Shaping a nanobody to a Fido domain protein

How can one binder grip a surface that mixes carboxylates with greasy side chains? On this Fido domain-containing protein from Vibrionaceae, the site spans helices and neighboring loops where aspartates and glutamates lie among leucines, isoleucines and threonines. A nanobody (VHH) must cover the nonpolar patches without stripping the charged groups of polar partners.

Target sequence: MITLSLDDVINIHDEILTTERGSQGYYGNDRLGGALGRIETNVLYGGMDDLFEVAALYIEAISKGHCFVDANKRTALTAASTFLELHDVTLKTEKNLAYVVESFVKNEINSNDLADILREMSIY

Starting nanobody: QVQLVESGGGSVQAGGSLRLSCAASGSVSGISLMGWYRQAPGKQRELVAAIARYNIKAYADFVKGRFTISRDNAKNTVYLQMNSLKPEDTAVYYCKARLRSDVDSYEAVDYWGQGTQVTVSS

Backbone model:
């Protein structure tokens, strides 16, 4: 299973802001890097092999970590979508996904719920 | 419709280098991912490297830093620089492009090139 690095996530964020306007900036703390490292460890050594559970963990790490000045939720969704594409899974681009990420950030759904929604919204 | 044309394959001695090219033509605006896969005789086709939107790159574990994928967006062309080639790299290398419909994301279609032979002799 291919995983996303900190540099990958920063590149996604920076590209989003060149096209969608927002305040640039990464706060530079180790929180995001640590969260991404735990995902990689769980994939390599923890027996985590469900693509949608991993995709949900990227959304959690990016959207709830407050790592960027702006565009945290858009970056989170785009990172999850990119991760799935690298594994030949296409996440549908319906506007409902933005709403789903918002509900997750508000703790109205949990990580398992998010993984299930991503699975239902995907084709392969 | 997208057409993919691979080039750059051939024969080389172990330790040598090759650069594969994959030029995409046709309705290329919907491409979300391009990548290289390989298939040796009697083996399953396997991912070598992929490049997604935002220049996100992925490599198979067996690459171990020997190969580099890159893209020239102006030419709609993806490259695979293969260095330190080994006899076990001998295979037919295929380019893939995945397209998503702008109108309906339920339809994702994969396009494949014809394949280009890479042969690495000891």
């Amino acid at each position: 299973m291919i995983t996303l690095s900190l540099d990958d996530v920063i590149n996604i964020h920076d590209e989003i802001l060149t096209t969608e306007r927002g305040s640039q900036g990464y706060y530079g703390n180790d929180r995001l890097g640590g969260a991404l490292g735990r995902i990689e460890t769980n994939v390599l050594y923890g027996g985590m092999d469900d693509l949608f559970e991993v995709a949900a963990l990227y959304i959690e790490a990016i959207s709830k970590g407050h790592c960027f000045v702006d565009a945290n939720k858009r970056t989170a969704l785009t990172a999850a979508s990119t991760f799935l594409e690298l594994h030949d899974v296409t996440l549908k681009t319906e506007k409902n996904l933005a709403y789903v990420v918002e509900s997750f950030v508000k703790n109205e759904i949990n990580s398992n719920d998010l993984a299930d929604i991503l699975r239902e919204m995907s084709i392969y | 419709q997208v057409q993919l044309v691979e080039s750059g394959g051939g024969s080389v001695q172990a330790g040598g280098s090759l650069r594969l090219s994959c030029a995409a033509s046709g309705s290329v605006s919907g491409i979300s991912l391009m990548g290289w896969y390989r298939q040796a005789p009697g083996k399953q086709r396997e991912l070598v490297a992929a490049i997604a939107r935002y220049n996100i790159k992925a490599y198979a574990d067996f690459v171990k830093g020997r190969f580099t994928i890159s893209r020239d967006n102006a030419k709609n062309t993806v490259y695979l620089q293969m260095n330190s080639l080994k006899p076990e790299d001998t295979a037919v290398y295929y380019c893939k492009a995945r397209l998503r419909s702008d109108v309906d994301s339920y339809e994702a279609v994969d396009y494949w090139g014809q394949g280009t032979q890479v042969t690495v002799s000891s």

Residues are numbered sequentially along each chain, with no antibody scheme. All structures and changes in binding here come from computation, not measurement. Each mutant is compared with the parent, the best design up to that point.

1. Is the predicted effect of Y54R, I56V and S105L on affinity positive, negative or null? Result: Negative. In the parent, CDR2's Tyr54 lies against target Ile12, Glu15 and Thr78, its Ile56 against target Asp8, Ile12 and Thr82, and CDR3's Ser105 against target Lys92. The mutant cannot be placed reliably, but arginine may suit the partly greasy helical patch less than a ring does.

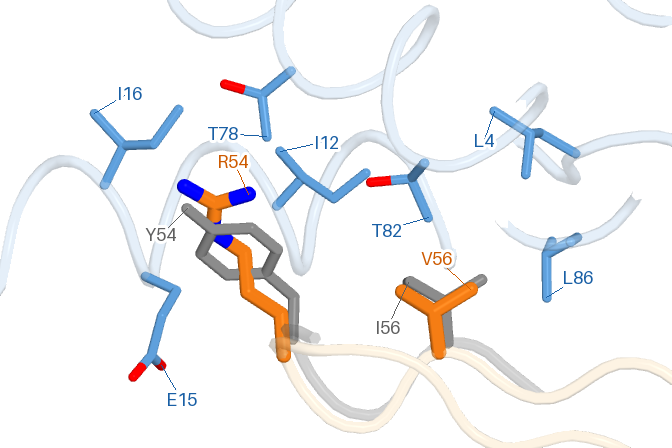
I56V and Y54R laid onto the parent's pose near target Ile12, Glu15 and Thr82, with old side chains gray, new ones orange and target residues blue. In every panel, a dashed line is a polar contact in that particular model; a bond that most other predictions lack is treated as absent in the text.

2. Where does the A58L, K96H, E107I mutant stand against the parent in predicted binding? Result: Behind it. The parent's Ala58 touches target Ile2, Lys96 forms a salt bridge with target Asp88, and Glu107 grazes target Ile123. The mutant's pose is uncertain, though a mostly neutral histidine would be a poor substitute in that salt bridge.

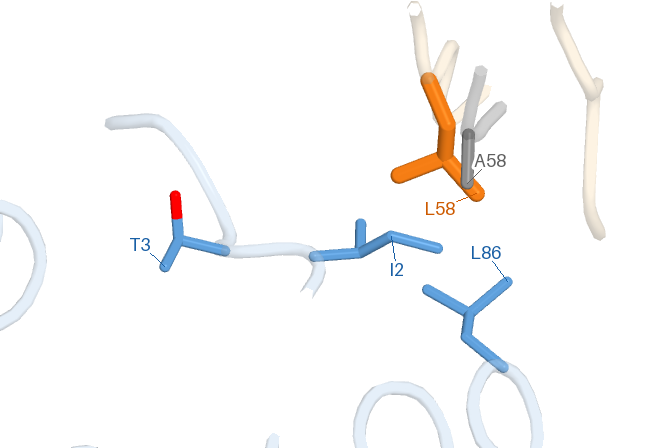
A58L beside target Ile2, Thr3 and Leu86.

3. In what direction, if any, do I56Y, R98L and R100L move predicted binding? Result: Downward. The parent's CDR3 residues Arg98 and Arg100 hydrogen-bond to the backbone of target Asp88 and Leu91, respectively, which leucine side chains cannot do. Tyrosine may also crowd the space Ile56 fills. Without a dependable pose, these remain inferences.

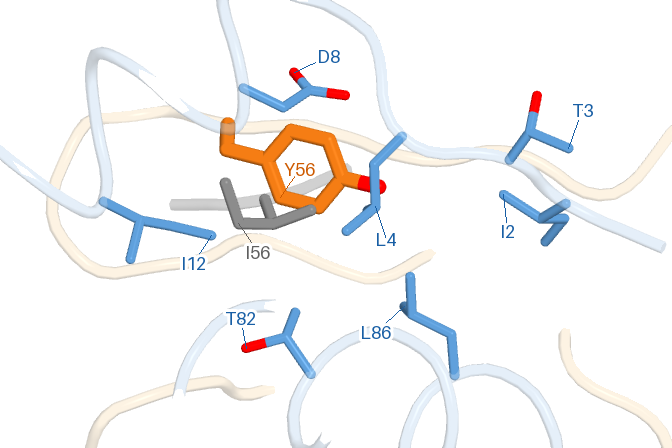
I56Y among target Asp8, Ile12, Thr82 and Leu86.

4. If I introduce Y54F, I56V and R100Y, does predicted binding go down? Result: No, it goes up, and this mutant becomes the parent. Phe54 and Val56 keep their predecessors' helical contacts. Tyr100 gives up arginine's bond to target Leu91 but spreads across target Thr90, Lys92 and Ile123. That broader cover may outweigh binder Ala108 leaving target Thr90 and binder Asp110 nearing the like-charged target Asp88.

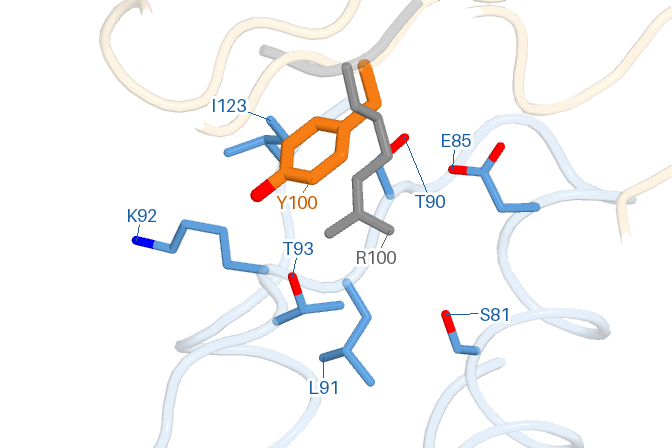
R100Y near target Thr90, Lys92 and Ile123.

5. Are L33F, R98K and Y100E predicted to disrupt association with the target? Result: Yes, association is disrupted. The parent's Leu33, in CDR1, rests on target Glu85 and Leu86, while Arg98 links target Glu85, Asp88 and Thr90. No trustworthy pose emerges. Lysine offers fewer hydrogen-bond donors than arginine, and glutamate lacks the flat face of Tyr100; either could matter.

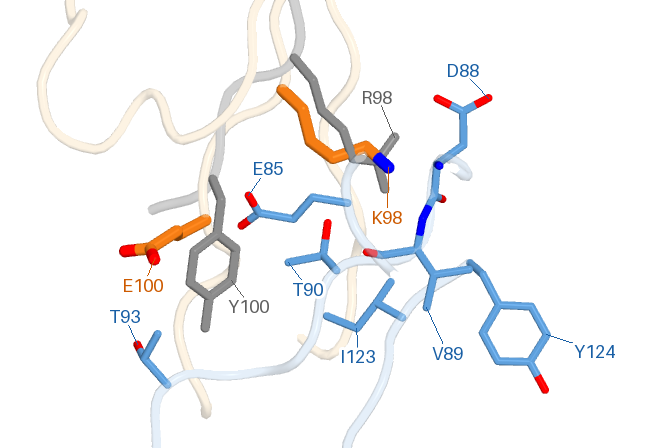
R98K and Y100E near target Glu85, Asp88, Thr90 and Ile123.

6. Do R53L, V56N and E107V have a positive, negative or null effect on computed affinity? Result: Negative. The parent's Arg53 and Glu107 only brush the target, whereas Val56 nestles against target Asp8, Ile12 and Thr82. The mutant's placement is unresolved, but asparagine's amide may be costly to bury there.

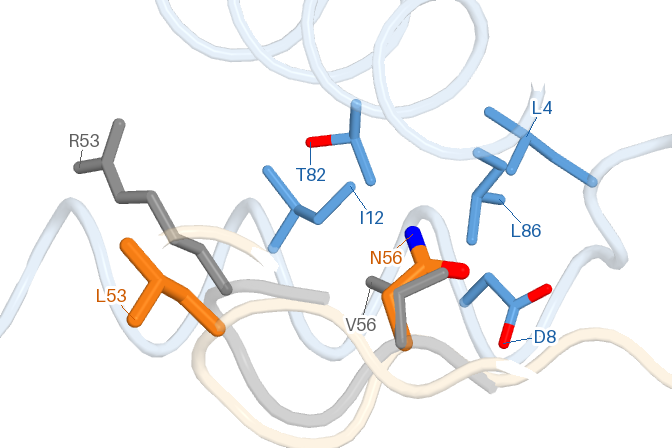
V56N and R53L laid onto the parent's pose near target Asp8, Ile12 and Thr82.

7. How does the A58M, R98H mutant compare with the parent in modelled binding? Result: Far behind, with no reliable pose. Methionine adds bulk where the parent's Ala58 meets target Ile2 and Leu86. Histidine is probably too short and too weakly charged to reproduce Arg98's salt bridge to target Glu85 and its hydrogen bonds to the adjoining loop.

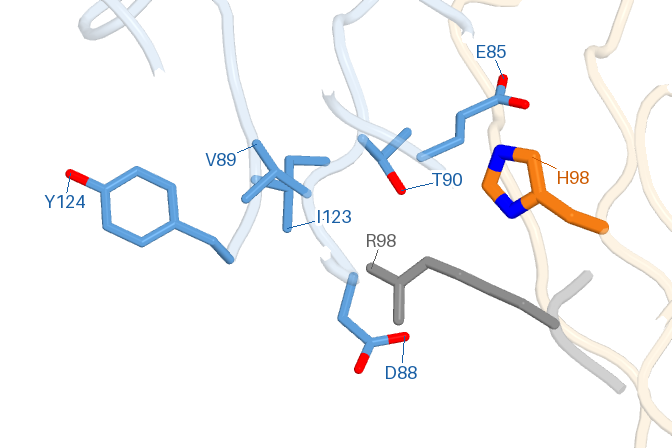
R98H near target Glu85, Asp88 and Thr90.

8. Which way, if at all, do V56A and Y100R shift predicted binding? Result: Downward. Alanine shrinks the side chain facing target Ile12 and Thr82, and restoring arginine removes the ring covering target Thr90, Lys92 and Ile123. The mutant has no settled pose to show which loss matters more.

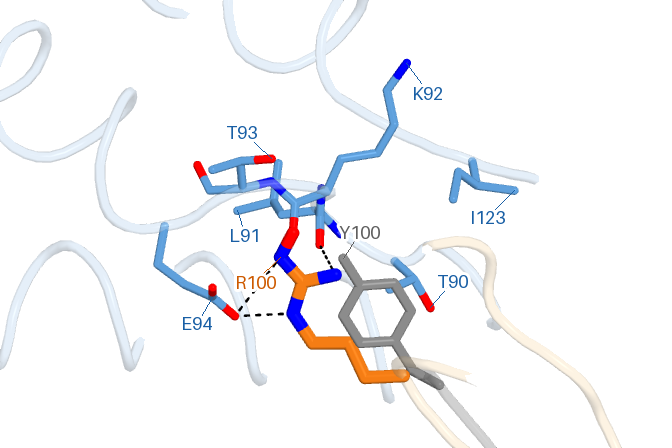
Y100R near target Thr90, Lys92 and Ile123.

9. With A50K, D102T and A108V, is binding expected to drop? Result: No, it rises, and all three mutations are kept. Ala50 only skims target Leu86, but Lys50 reaches its backbone and forms a salt bridge with target Asp88, while binder Asp110 no longer sits close to that acid. Val108 adds target Thr90 to alanine's contact with target Ile123. Position 102 loses a faint contact with target Thr93. Better charge pairing and a fuller nonpolar fit may both contribute.

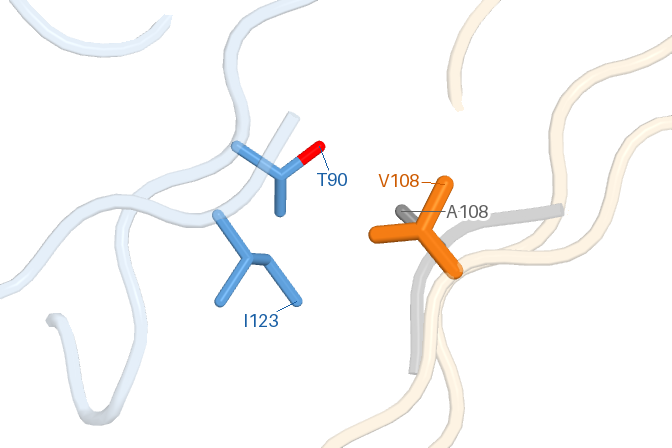
A108V beside target Thr90 and Ile123.

10. Do V56A and Y106S disrupt the modelled association? Result: No, it is about the same, and the parent stays. Ala56 only grazes target Asp8 and Thr82, where valine sits snugly, and Ser106 loses tyrosine's contact with target Lys92. Both contacts seem dispensable here, which hints that Y100R was the costlier mutation in mutant 8.

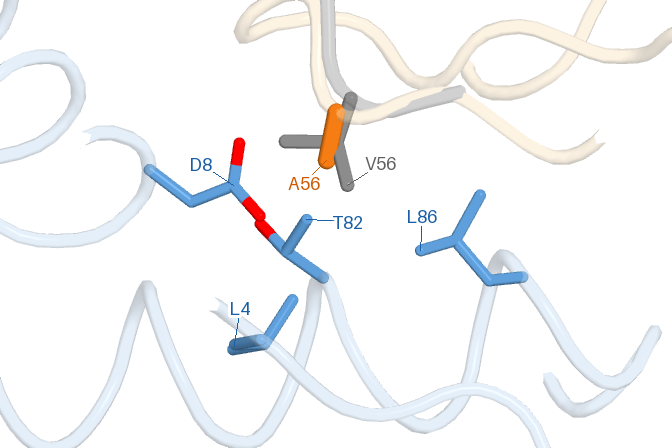
V56A near target Leu4, Asp8, Thr82 and Leu86.

11. Is the effect of F54Y, V56G and V108T on predicted affinity positive, negative or null? Result: Strongly negative. Tyr54 keeps target Thr78 but loses phenylalanine's contacts with Ile12 and Glu15 and its backbone bond to Asn11. Gly56 hardly reaches the target, Thr108 lets go of target Ile123, and binder Lys96 loses its salt bridge. Tyrosine fit in the starting design, so its hydroxyl alone is an unlikely explanation.

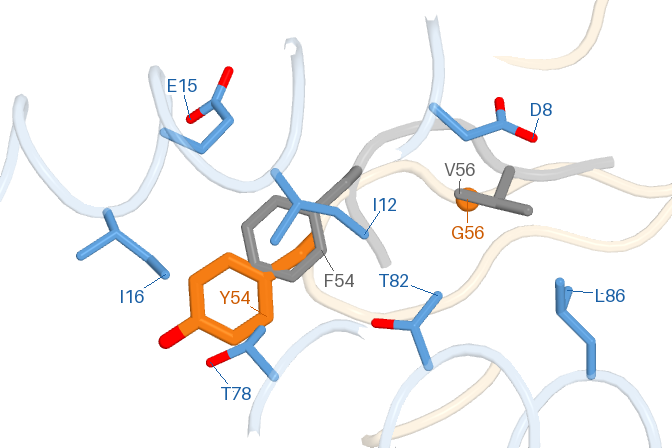
F54Y and V56G near target Ile12, Glu15, Thr78 and Thr82.

12. Where do R53S and E107R leave predicted binding relative to the parent? Result: Ahead, so both are carried forward. Arg53, which in this parent bonds to target Ser81 and Glu85, gives way to a serine that hydrogen-bonds to Glu85 through both backbone and side chain. Position 107 remains at the fringe of target Ile123. Binder Ala52, Tyr100 and Val108 gain contacts with target Glu85, Thr93 and Tyr124, respectively, suggesting closer seating overall.

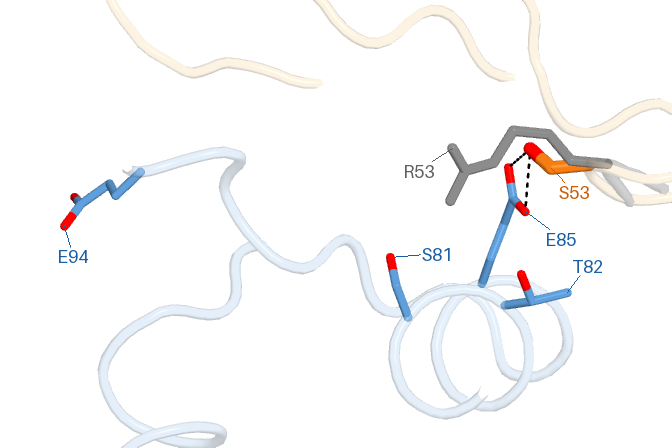
R53S near target Ser81, Thr82 and Glu85.

13. In what direction, if any, do A52V, S53Y and Y100L push computed binding? Result: Sharply downward. Val52 adds a contact with target Thr82, but Tyr53 forfeits serine's bonds to target Glu85. Leu100 keeps only target Thr90, losing tyrosine's hold on Thr93 and Ile123. Target Asp88 trades its salt bridge with binder Lys96 for one with Arg98. The lost hydrogen bonds are a plausible cost.

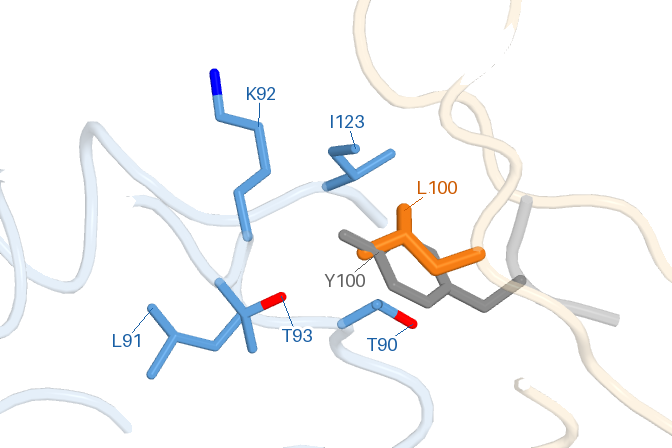
Y100L near target Thr90, Thr93 and Ile123.

14. If I make S32T, A58G and S101V, does modelled binding fall? Result: No, it improves, giving a new parent. Thr32 loses serine's hydrogen bond to target Glu85, and binder Ala52 also slips off that residue. Gly58 loosens the contact with target Ile2, and position 101 has no lasting partner before or after. The contacts do not explain this gain.

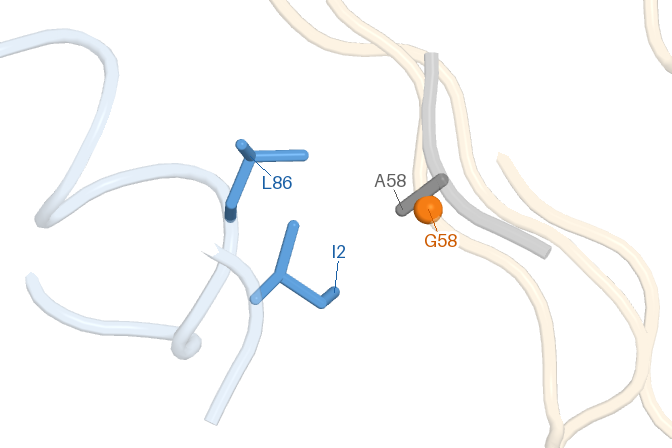
A58G near target Ile2 and Leu86.

15. Are K96N, Y106E and V108M expected to disrupt association? Result: Yes, it is weakened. Asn96 abandons the salt bridge with target Asp88, while Glu106 replaces tyrosine's contacts with target Lys92 and Glu94 by a salt bridge to Lys92. Met108 keeps valine's partners, but binder Tyr100 detaches from target Thr93. The new ion pair apparently cannot repay these losses.

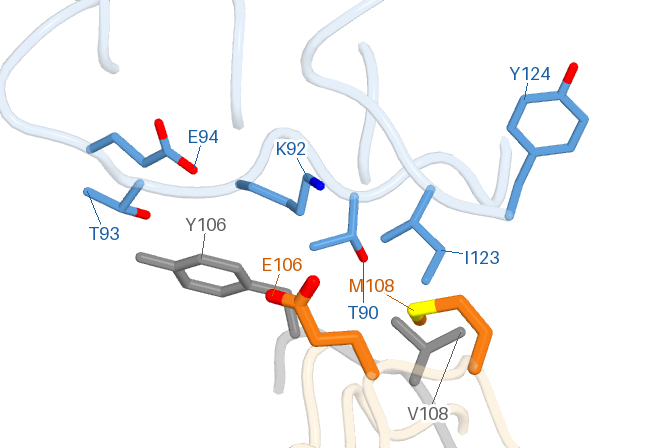
V108M and Y106E near target Thr90, Lys92, Glu94 and Ile123.

16. Is the predicted effect of A52R, S53H and Y100D positive, negative or null? Result: Strongly negative, and the mutant cannot be positioned with confidence. Larger residues may crowd the spot where the parent's Ala52 and Ser53 meet target Leu86 and Glu85. Aspartate is also unlikely to match Tyr100's reach across target Thr90, Thr93 and Ile123.

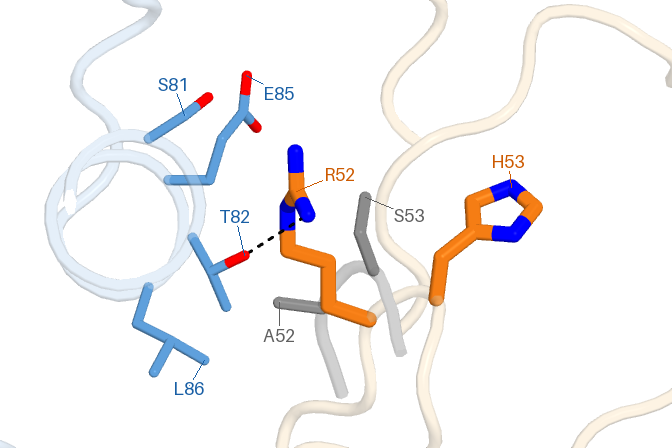
A52R and S53H near target Thr82, Glu85 and Leu86.

17. Where does the K57V, V108Y mutant stand in predicted binding? Result: Far behind the parent. Position 57 is peripheral to target Ile2 with either residue. Tyr108 retains target Ile123 and Tyr124 but loses Thr90, and binder Tyr100 loses its bonds to target Thr93. The larger ring may unseat this part of CDR3.

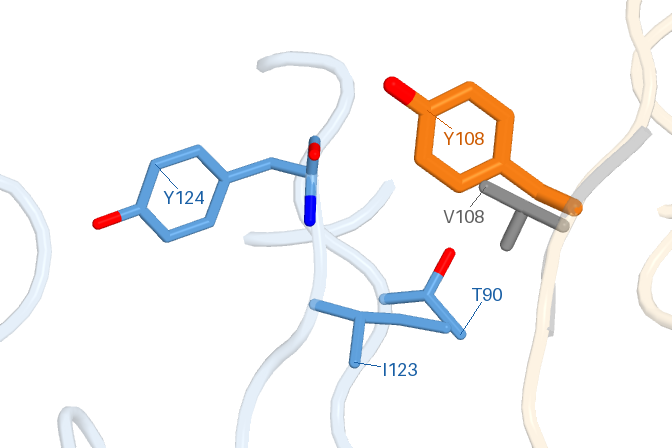
V108Y near target Thr90, Ile123 and Tyr124.

18. Which way, if any, do L33M, A52I and Y106W move expected binding? Result: Downward. Position 33 remains marginal, Ile52 adds target Thr82 and Glu85 to alanine's contact with Leu86, and Trp106 keeps target Lys92 while exchanging Glu94 for Thr93. Binder Lys96 loses its salt bridge to target Asp88, perhaps because the added bulk shifts the nanobody.

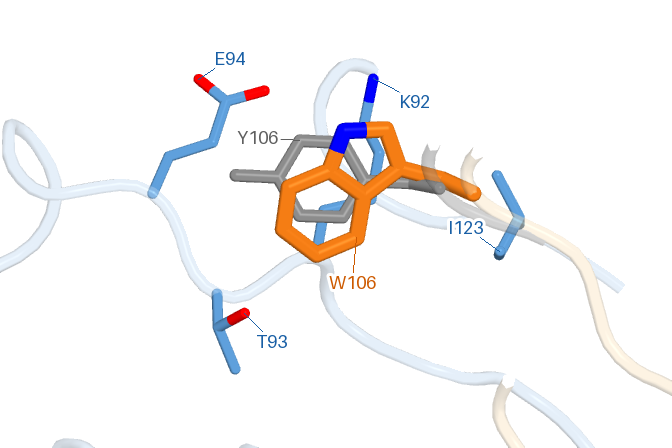
Y106W near target Lys92, Thr93 and Glu94.

The best design overall is mutant 14, which also carries the mutations of mutants 4, 9 and 12. It is predicted to bind far better than the starting nanobody, with a confidently modelled interface.

Final nanobody: QVQLVESGGGSVQAGGSLRLSCAASGSVSGITLMGWYRQAPGKQRELVAKIASFNVKGYADFVKGRFTISRDNAKNTVYLQMNSLKPEDTAVYYCKARLYVTVDSYRVVDYWGQGTQVTVSS

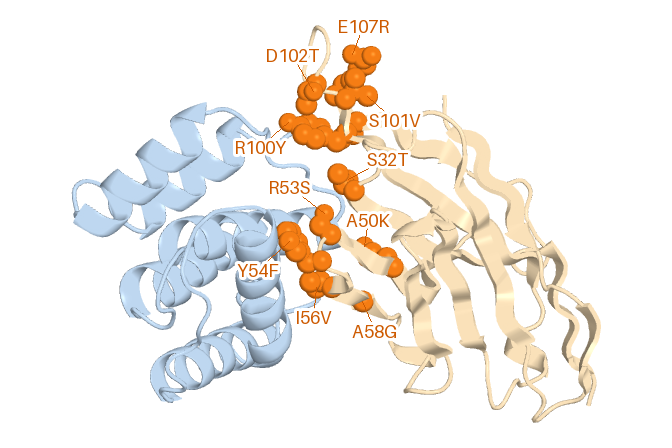
The whole final complex, with the target pale blue, the binder pale orange and side chains that differ from the start as orange spheres.

What does this target want from a binder? Because mutations always came in groups, no preference is established alone. In CDR2, the predictions favor a ring such as Phe54 against target Ile12, Glu15 and Thr78, and a compact nonpolar residue such as Val56 by target Thr82 and Leu86. They favor small residues at 52, 53 and 58, with Ser53 hydrogen-bonding to target Glu85. Around target Asp88 they favor positive charge: binder Lys50 and Lys96 for salt bridges, and Arg98 for the backbone. Along the target's loops, they favor binder Tyr100, which both covers Thr90 and Ile123 and hydrogen-bonds to Thr93, and a modest hydrophobe such as Val108 against Thr90, Ile123 and Tyr124.

The predictions disfavor mutants that replace Lys96, Arg98 or Tyr100, enlarge positions 52 or 58, or put a large ring at 108. Added contact is not enough when it comes with the loss of polar links to target Glu85, Asp88 or Thr93.